Designing a minibinder against a Type I restriction modification specificity protein

The chemical problem at this site was to cover a long, largely hydrophobic helical face while accommodating the acidic side chains and polar loops around it. The target was a Type I restriction modification DNA specificity domain-containing protein from the Terrabacteria group, and the binder was a three-helix design of 65 residues. Every structure and binding outcome here was computed, with nothing measured.

Target sequence: MSVEGWKTITIEECCDILDSKRVPINSEEREQRMGSIPYYGANGIQGYIDDYIFDEDLILIAEDGGYFNEFATRPIAYRVSGKSWVNNHAHVLKAKTGYSQEAVFYSLEHKDIQPFIVGGTRAKLNQSELRSITLNLPVSLQEQTQIATILSTIDRAIEQTEALMGLRRFRSAKKAQTITGQRVNLDL

Starting binder: MINEEEFLEEIVPIFLEEYIKAKEEGFEIREEVFEELQEKYKKKNPSYPVLIEYLYRRIKGRKLR

Structure prediction before any mutation:
């Protein structure tokens, strides 16, 4: 959708790609190096390890094995903060100066990028295709930041609503248990 | 350019009510609600249709989880 005050921009134009820093570690070595630092693969955390490659905010997106056809309901990109280790199955993005990393993330998170995907059974997003993916962002960094703040506020509102729904269900289940005289285990 | 208070006070509660209904009653989140809001607010602020789409995707994805 073309929107006044917004622009179409490529990932190459708005992000640094840090793929050269990725290090794969086989499962045997990971078992010997267990720790508290998240180890990321194609679709999120695969485990925890005793060391890190990155200590910064990043955006990850699968290189192979991503669920890009589920973009409408499943995030295709992931945020990382702090210390992390990333293998060779996820691309590593960092917004360039002049762009909001959170705004870049939100514009990518549910984007249909299937036109950029190769391979049949196992989806593959090559780095050259990644660079050409287009995003819609506000022209001004100030508005990018404002949108990011609004969306993070909404995330908190949704979390609070979900917590309230949990409390209501717990209280209703306990009330029903008392009325019927049967006990229900509400642990968890 | 964006009126945060207006968006949070007028638009977000509609989606949260749909989310609660969908979760508690097992209904799908209604796409018509999203489309109606986009039409209603597109002349008011050109960024609102984009924000409304992002909100729809977020609550739909969370309902399925």

The binder's first helix lay along the target from Ile150 to Met165. Its third helix ran from target Trp6 past Leu151 to Ile158, and its tail reached target Thr73. Each mutant was compared with the template, meaning the best design up to that point.

Glu24Pro/Arg65Val was predicted to be neutral, and the template stayed. In the first helix, proline gave up a salt bridge to target Arg168 and most of the contact with Met165. The terminal valine gained a backbone hydrogen bond to target Arg169, which may have offset the loss.

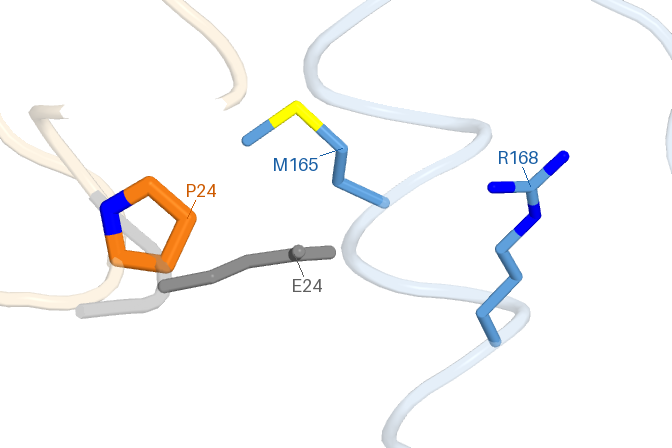
Glu24Pro is shown with the old side chain in gray, the new one in orange, and target Met165 and Arg168 in blue. Throughout, dashed lines are the polar contacts of just the one model drawn; the text follows the consensus of the predictions, so the two can differ.

Arg62Lys/Arg65Lys, in the tail, was predicted to be tolerated but was not adopted. Lys62 still lay against target Ile158 without the arginine's salt bridge to Glu162, and Lys65 lost a glancing contact with target Pro75. That salt bridge appeared dispensable here.

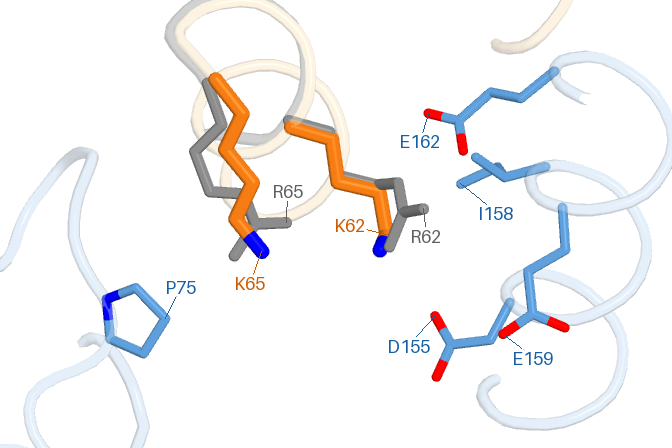
Arg62Lys and Arg65Lys are shown with target Pro75, Ile158 and Glu162.

With Ile2Val/Tyr54Phe, the modelled interaction got stronger, and this mutant became the template. Val2 kept the backbone hydrogen bond to target Gln146 and the contact with Ile150, but no longer reached Ile147. Phe54, in the third helix, met target Tyr106 and Leu151 as tyrosine had. Removing a hydroxyl may have suited these largely nonpolar neighbors, though neither mutation was tested alone.

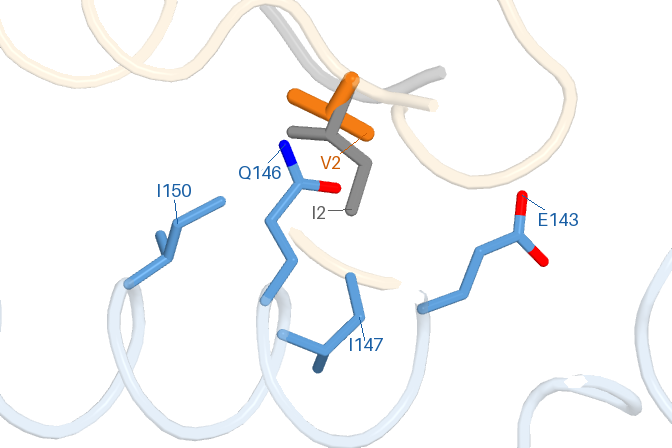
Ile2Val is shown with target Glu143, Gln146, Ile147 and Ile150.

Val50Ile/Ile59Phe was predicted to impair binding severely and was dropped. Both third-helix positions kept their target partners, Val3 and Trp6 for residue 50 and Ile158 for residue 59. Between them, binder Phe54 shifted from target Tyr106 to Ser107. Added bulk may have disturbed the seating of the helix, but the contacts did not explain so large a loss.

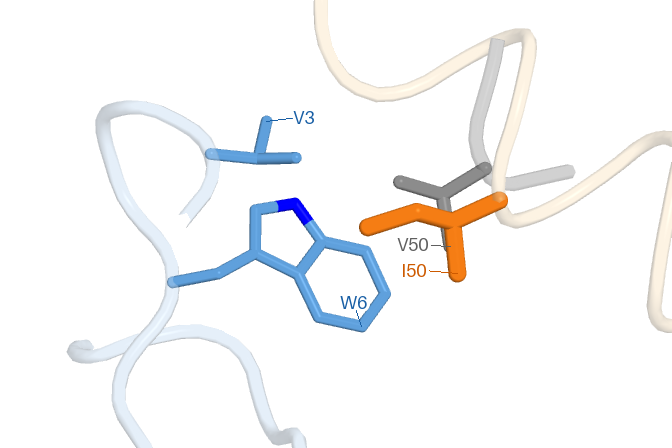
Val50Ile is shown with target Val3 and Trp6.

Phe15Leu/Val50Ile was computed to be unfavorable and was set aside. Residue 15, in the first helix, had no stable target contact in either form, and Ile50 remained against target Val3 and Trp6. Binder Met1 and Pro46 lost contacts, suggesting an indirect effect on how the binder sat.

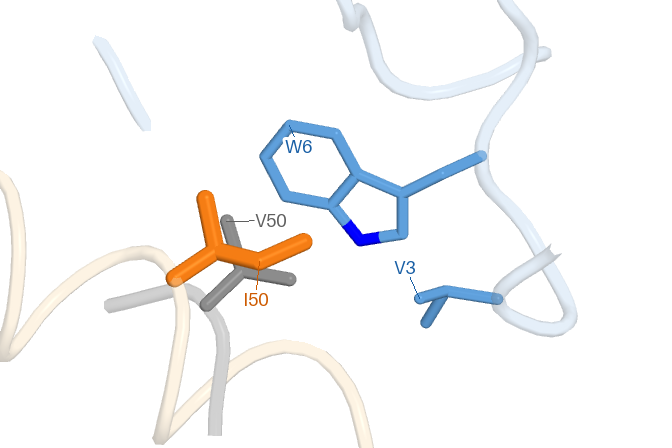
Val50Ile appears beside target Val3 and Trp6.

Tyr19Phe/Ile59Phe was predicted to be deleterious, so the template held. Without its hydroxyl, residue 19 in the first helix lost a hydrogen bond to target Glu162, although binder Lys23 formed a salt bridge there. Phe59 again reached only target Ile158, while binder Leu16 lost contact with that residue.

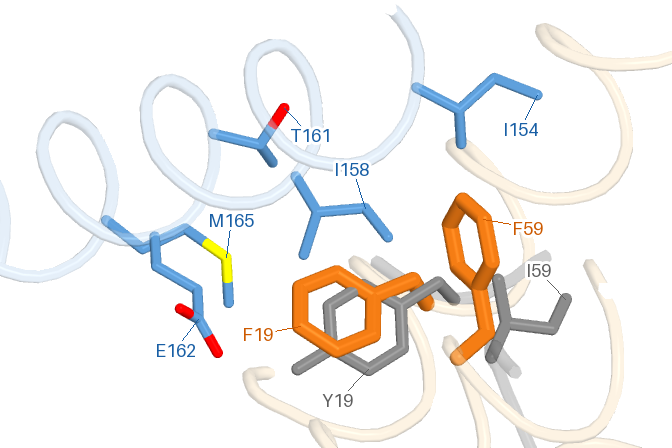
Tyr19Phe and Ile59Phe are shown with target Ile154, Ile158, Glu162 and Met165.

Leu55Ala/Ile59Phe was predicted to improve binding and became the template. Ala55, like the leucine before it, only grazed the target. Phe59, one helical turn away, now covered target Ile154 as well as Ile158, and binder Phe54 gained target Trp6 and Ser107. Both earlier Phe59 mutants had retained Leu55, so the smaller neighbor plausibly made room for the ring.

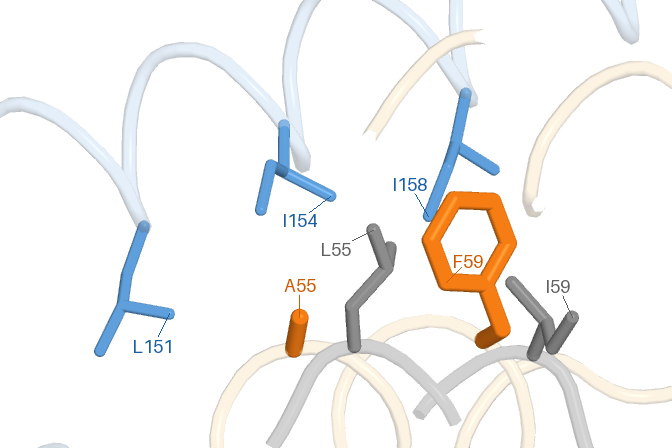
Leu55Ala and Ile59Phe are shown with target Leu151, Ile154 and Ile158.

Ile20Met/Ala55Gln made the modelled interaction much weaker and was discarded. Met20 kept the first helix's contacts with target Thr161 and Met165. Gln55 pressed against target Ile154, while binder Val2 and Arg57 lost hydrogen bonds. A longer, polar side chain at this hydrophobic spot seemed the likelier cause, though it was not isolated.

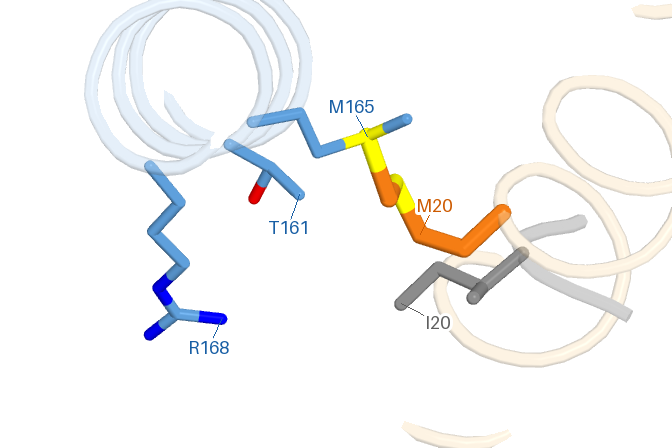
Ile20Met is shown with target Thr161, Met165 and Arg168.

Leu16Met/Leu64Phe was predicted to be beneficial and was carried forward as the template. In the first helix, flexible Met16 retained target Ala157 and Ile158 and extended to Thr161. In the tail, where Leu64 had made no lasting contact, Phe64 settled against target Thr73 and Arg74. Either addition could have outweighed the loss of the salt bridge from binder Glu24 to target Arg168.

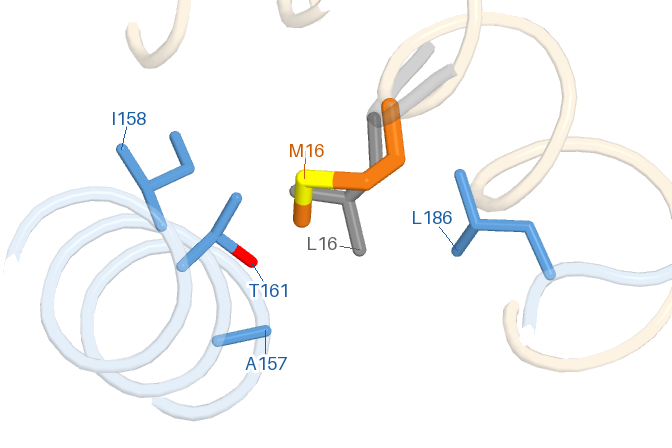
Leu16Met is shown with target Ala157, Ile158, Thr161 and Leu186.

Tyr19Phe/Val50Ile left the modelled interaction about the same and was not kept. Phe19 lost the hydrogen bond to target Glu162 but stayed against that residue and Ile158, and a new salt bridge from binder Lys23 may have compensated. Ile50 reached target Val3 in addition to Trp6.

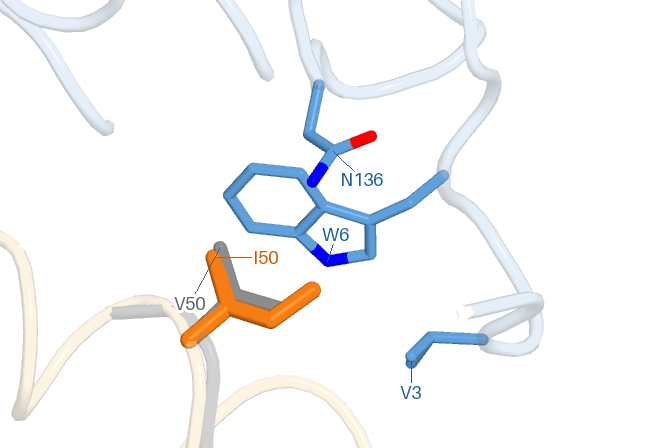
Val50Ile is shown with target Val3, Trp6 and Asn136.

Pro46His/Arg58His was predicted to be highly damaging and was rejected. In the third helix, Arg58 had formed salt bridges with target Glu109 and Asp155. Histidine preserved the contacts with target Tyr106, Leu151 and Ile154 but, being shorter and mostly uncharged, offered the acids only a hydrogen bond to Asp155. This probably mattered more than the loop mutation, which brought His46 against target Glu4.

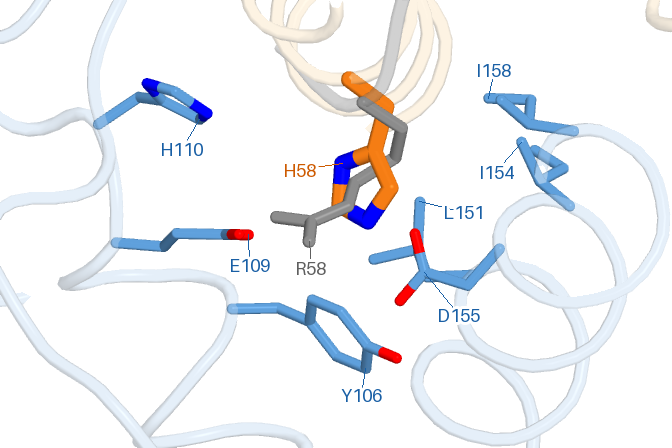
Arg58His is shown with target Tyr106, Glu109, Leu151, Ile154 and Asp155.

Glu10Lys/Ile14Val was predicted to be neutral, leaving the template in place. Neither first-helix position engaged the target consistently before or after, which probably explained why even a charge reversal made little difference.

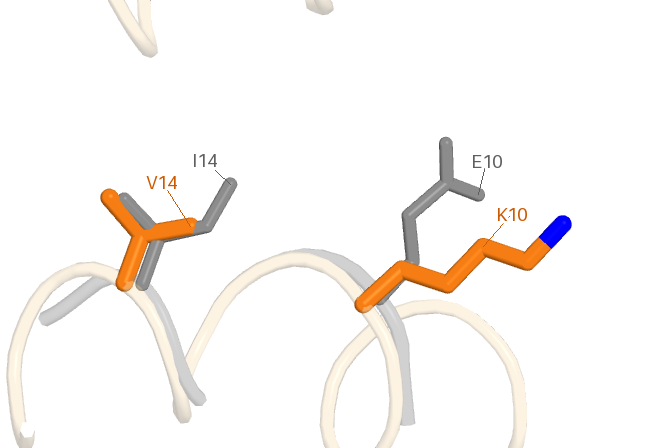
Glu10Lys and Ile14Val are shown with no target residue near enough to draw.

Tyr19Phe/Phe34Lys was predicted to be tolerated, without displacing the template. The lost hydrogen bond to target Glu162 was again accompanied by a salt bridge from binder Lys23. Residue 34, in the second helix, stayed out of the interface as either side chain.

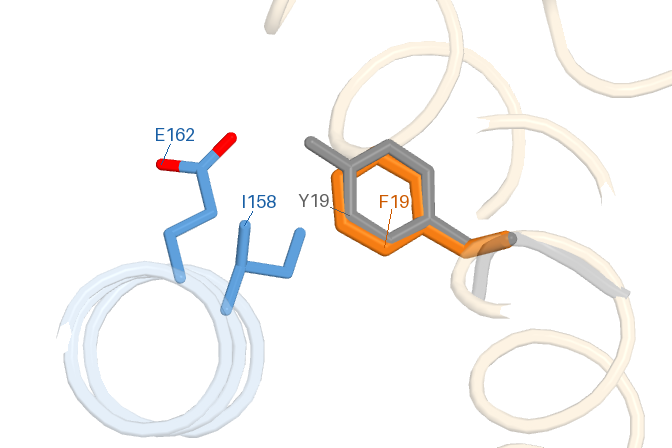
Tyr19Phe is shown with target Ile158 and Glu162.

For Val50Ile/Lys63Val, predicted binding was essentially unchanged, and the template stayed. Ile50 again added target Val3, while Val63 gave up the lysine's contact with target Thr73. Binder Phe64 also lost target Arg74, suggesting that some individual tail contacts were expendable.

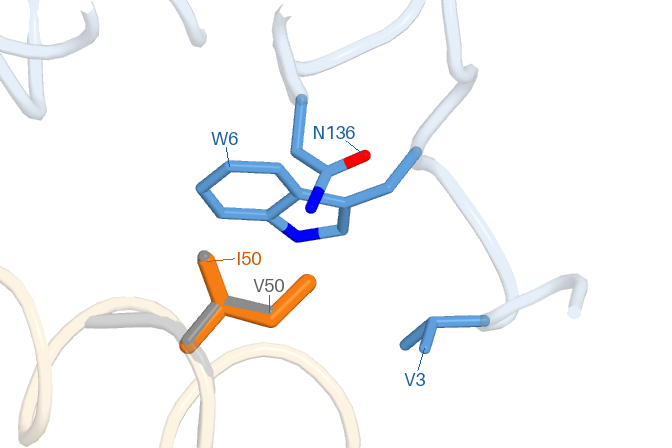
Val50Ile appears with target Val3, Trp6 and Asn136.

Asn3Asp/Val50Ile was computed to be neutral and was not retained. Binder residue 3, in the opening loop, had no stable target contact either way. Ile50 touched target Val3 and Trp6 with no other contact changing, so its extra carbon seemed to offer little.

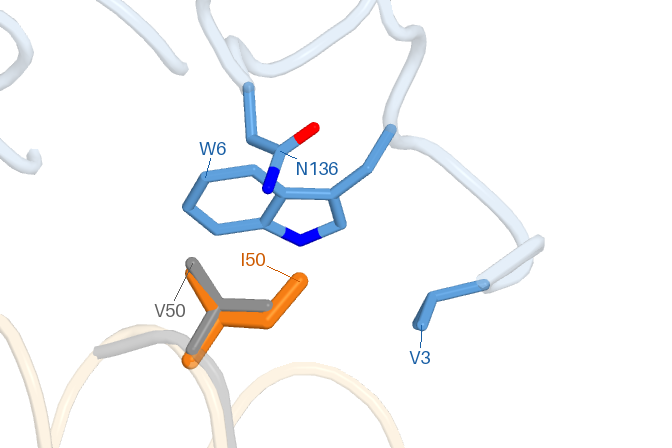
Target Val3, Trp6 and Asn136 are drawn around Val50Ile.

With Phe59Ser/Phe64Asp, the modelled interaction got far weaker, and the template was kept. Ser59 lost target Ile154 and only brushed Ile158, while Asp64 no longer held target Thr73 or Arg74. Replacing both rings with small polar groups probably removed too much nonpolar contact, though their shares could not be separated.

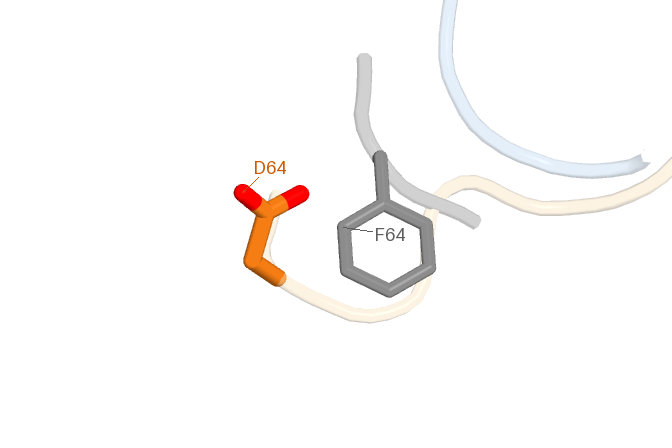
Phe64Asp is shown with the old binder laid onto the new pose and no target residue near enough to draw.

Ile20Val/Phe54Ile was predicted to impair binding and was dropped. The shorter Val20 kept target Met165 but lost Thr161. Phe54 had spanned target Trp6, Ser107, Ile147 and Leu151, whereas isoleucine reached only Leu151. Both replacements were hydrophobic, which pointed to size and shape as the problem.

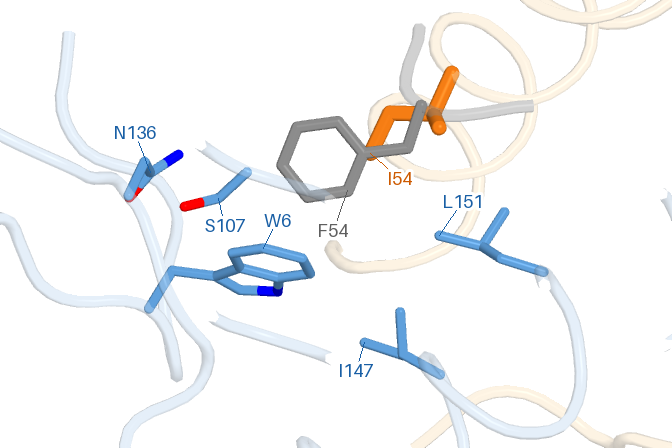
Phe54Ile is shown with target Trp6, Ser107, Ile147 and Leu151.

Phe59Val/Phe64Asp was computed to be strongly unfavorable and was not adopted. Val59 merely skimmed target Ile154 and Ile158, and Asp64 touched target Thr73 but not Arg74. A small hydrophobic residue at 59 thus appeared insufficient, at least alongside Asp64.

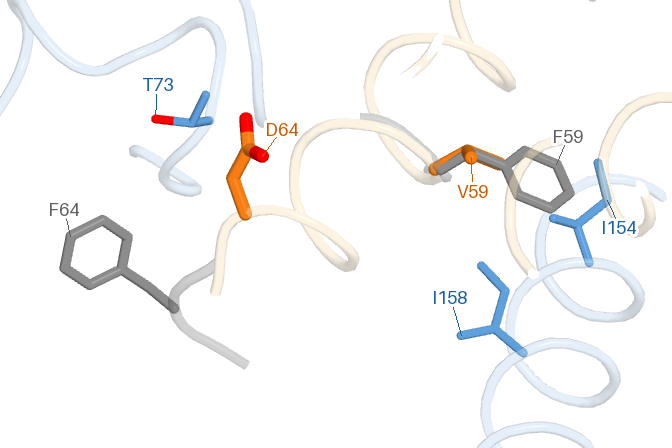
Phe59Val and Phe64Asp are shown with target Thr73, Ile154 and Ile158, the old binder laid onto the new pose.

The best design overall carried Ile2Val/Leu16Met/Tyr54Phe/Leu55Ala/Ile59Phe/Leu64Phe. It was predicted to bind far better than the starting design, and its interface was modelled with confidence.

Final binder: MVNEEEFLEEIVPIFMEEYIKAKEEGFEIREEVFEELQEKYKKKNPSYPVLIEFAYRRFKGRKFR

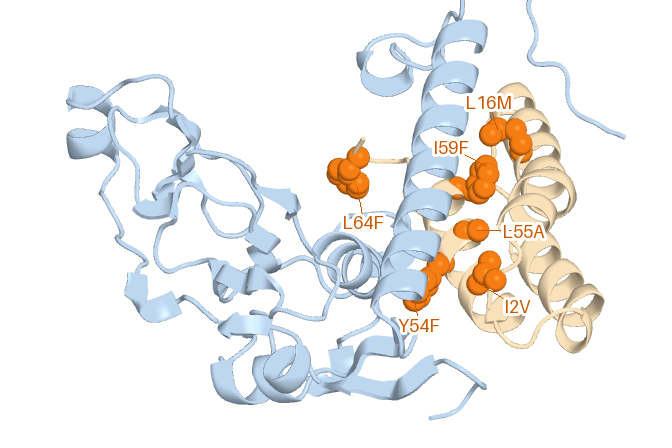
The final complex is shown with the target in pale blue, the binder in pale orange, and side chains that differ from the start as orange spheres.

The predictions favored broad nonpolar coverage of the target helix, although mutations always came in pairs, so individual preferences remained inferences. On the binder's third helix, they favored Phe54 between target Trp6 and Leu151, and Phe59 over target Ile154 and Ile158, provided that binder residue 55 was small. Binder Arg58 supplied the length and charge to reach both target Glu109 and Asp155. On the first helix, Met16 and Ile20 covered the target from Ala157 to Met165. At the ends, binder Val2 held target Gln146 through a backbone hydrogen bond, and binder Phe64 laid a ring against target Thr73 and Arg74.

The predictions disfavored mutants that removed the binder's ring at 54 or its rings at 59 and 64, put histidine at 58, or combined Phe59 with leucine or glutamine at 55. Binder Ile50 never featured in an improvement, and Phe15 seemed best left alone despite lying outside the interface. There was more latitude at binder positions 3, 10, 14, 34, 63 and 65, and in the peripheral polar contacts to target Glu162 and Arg168.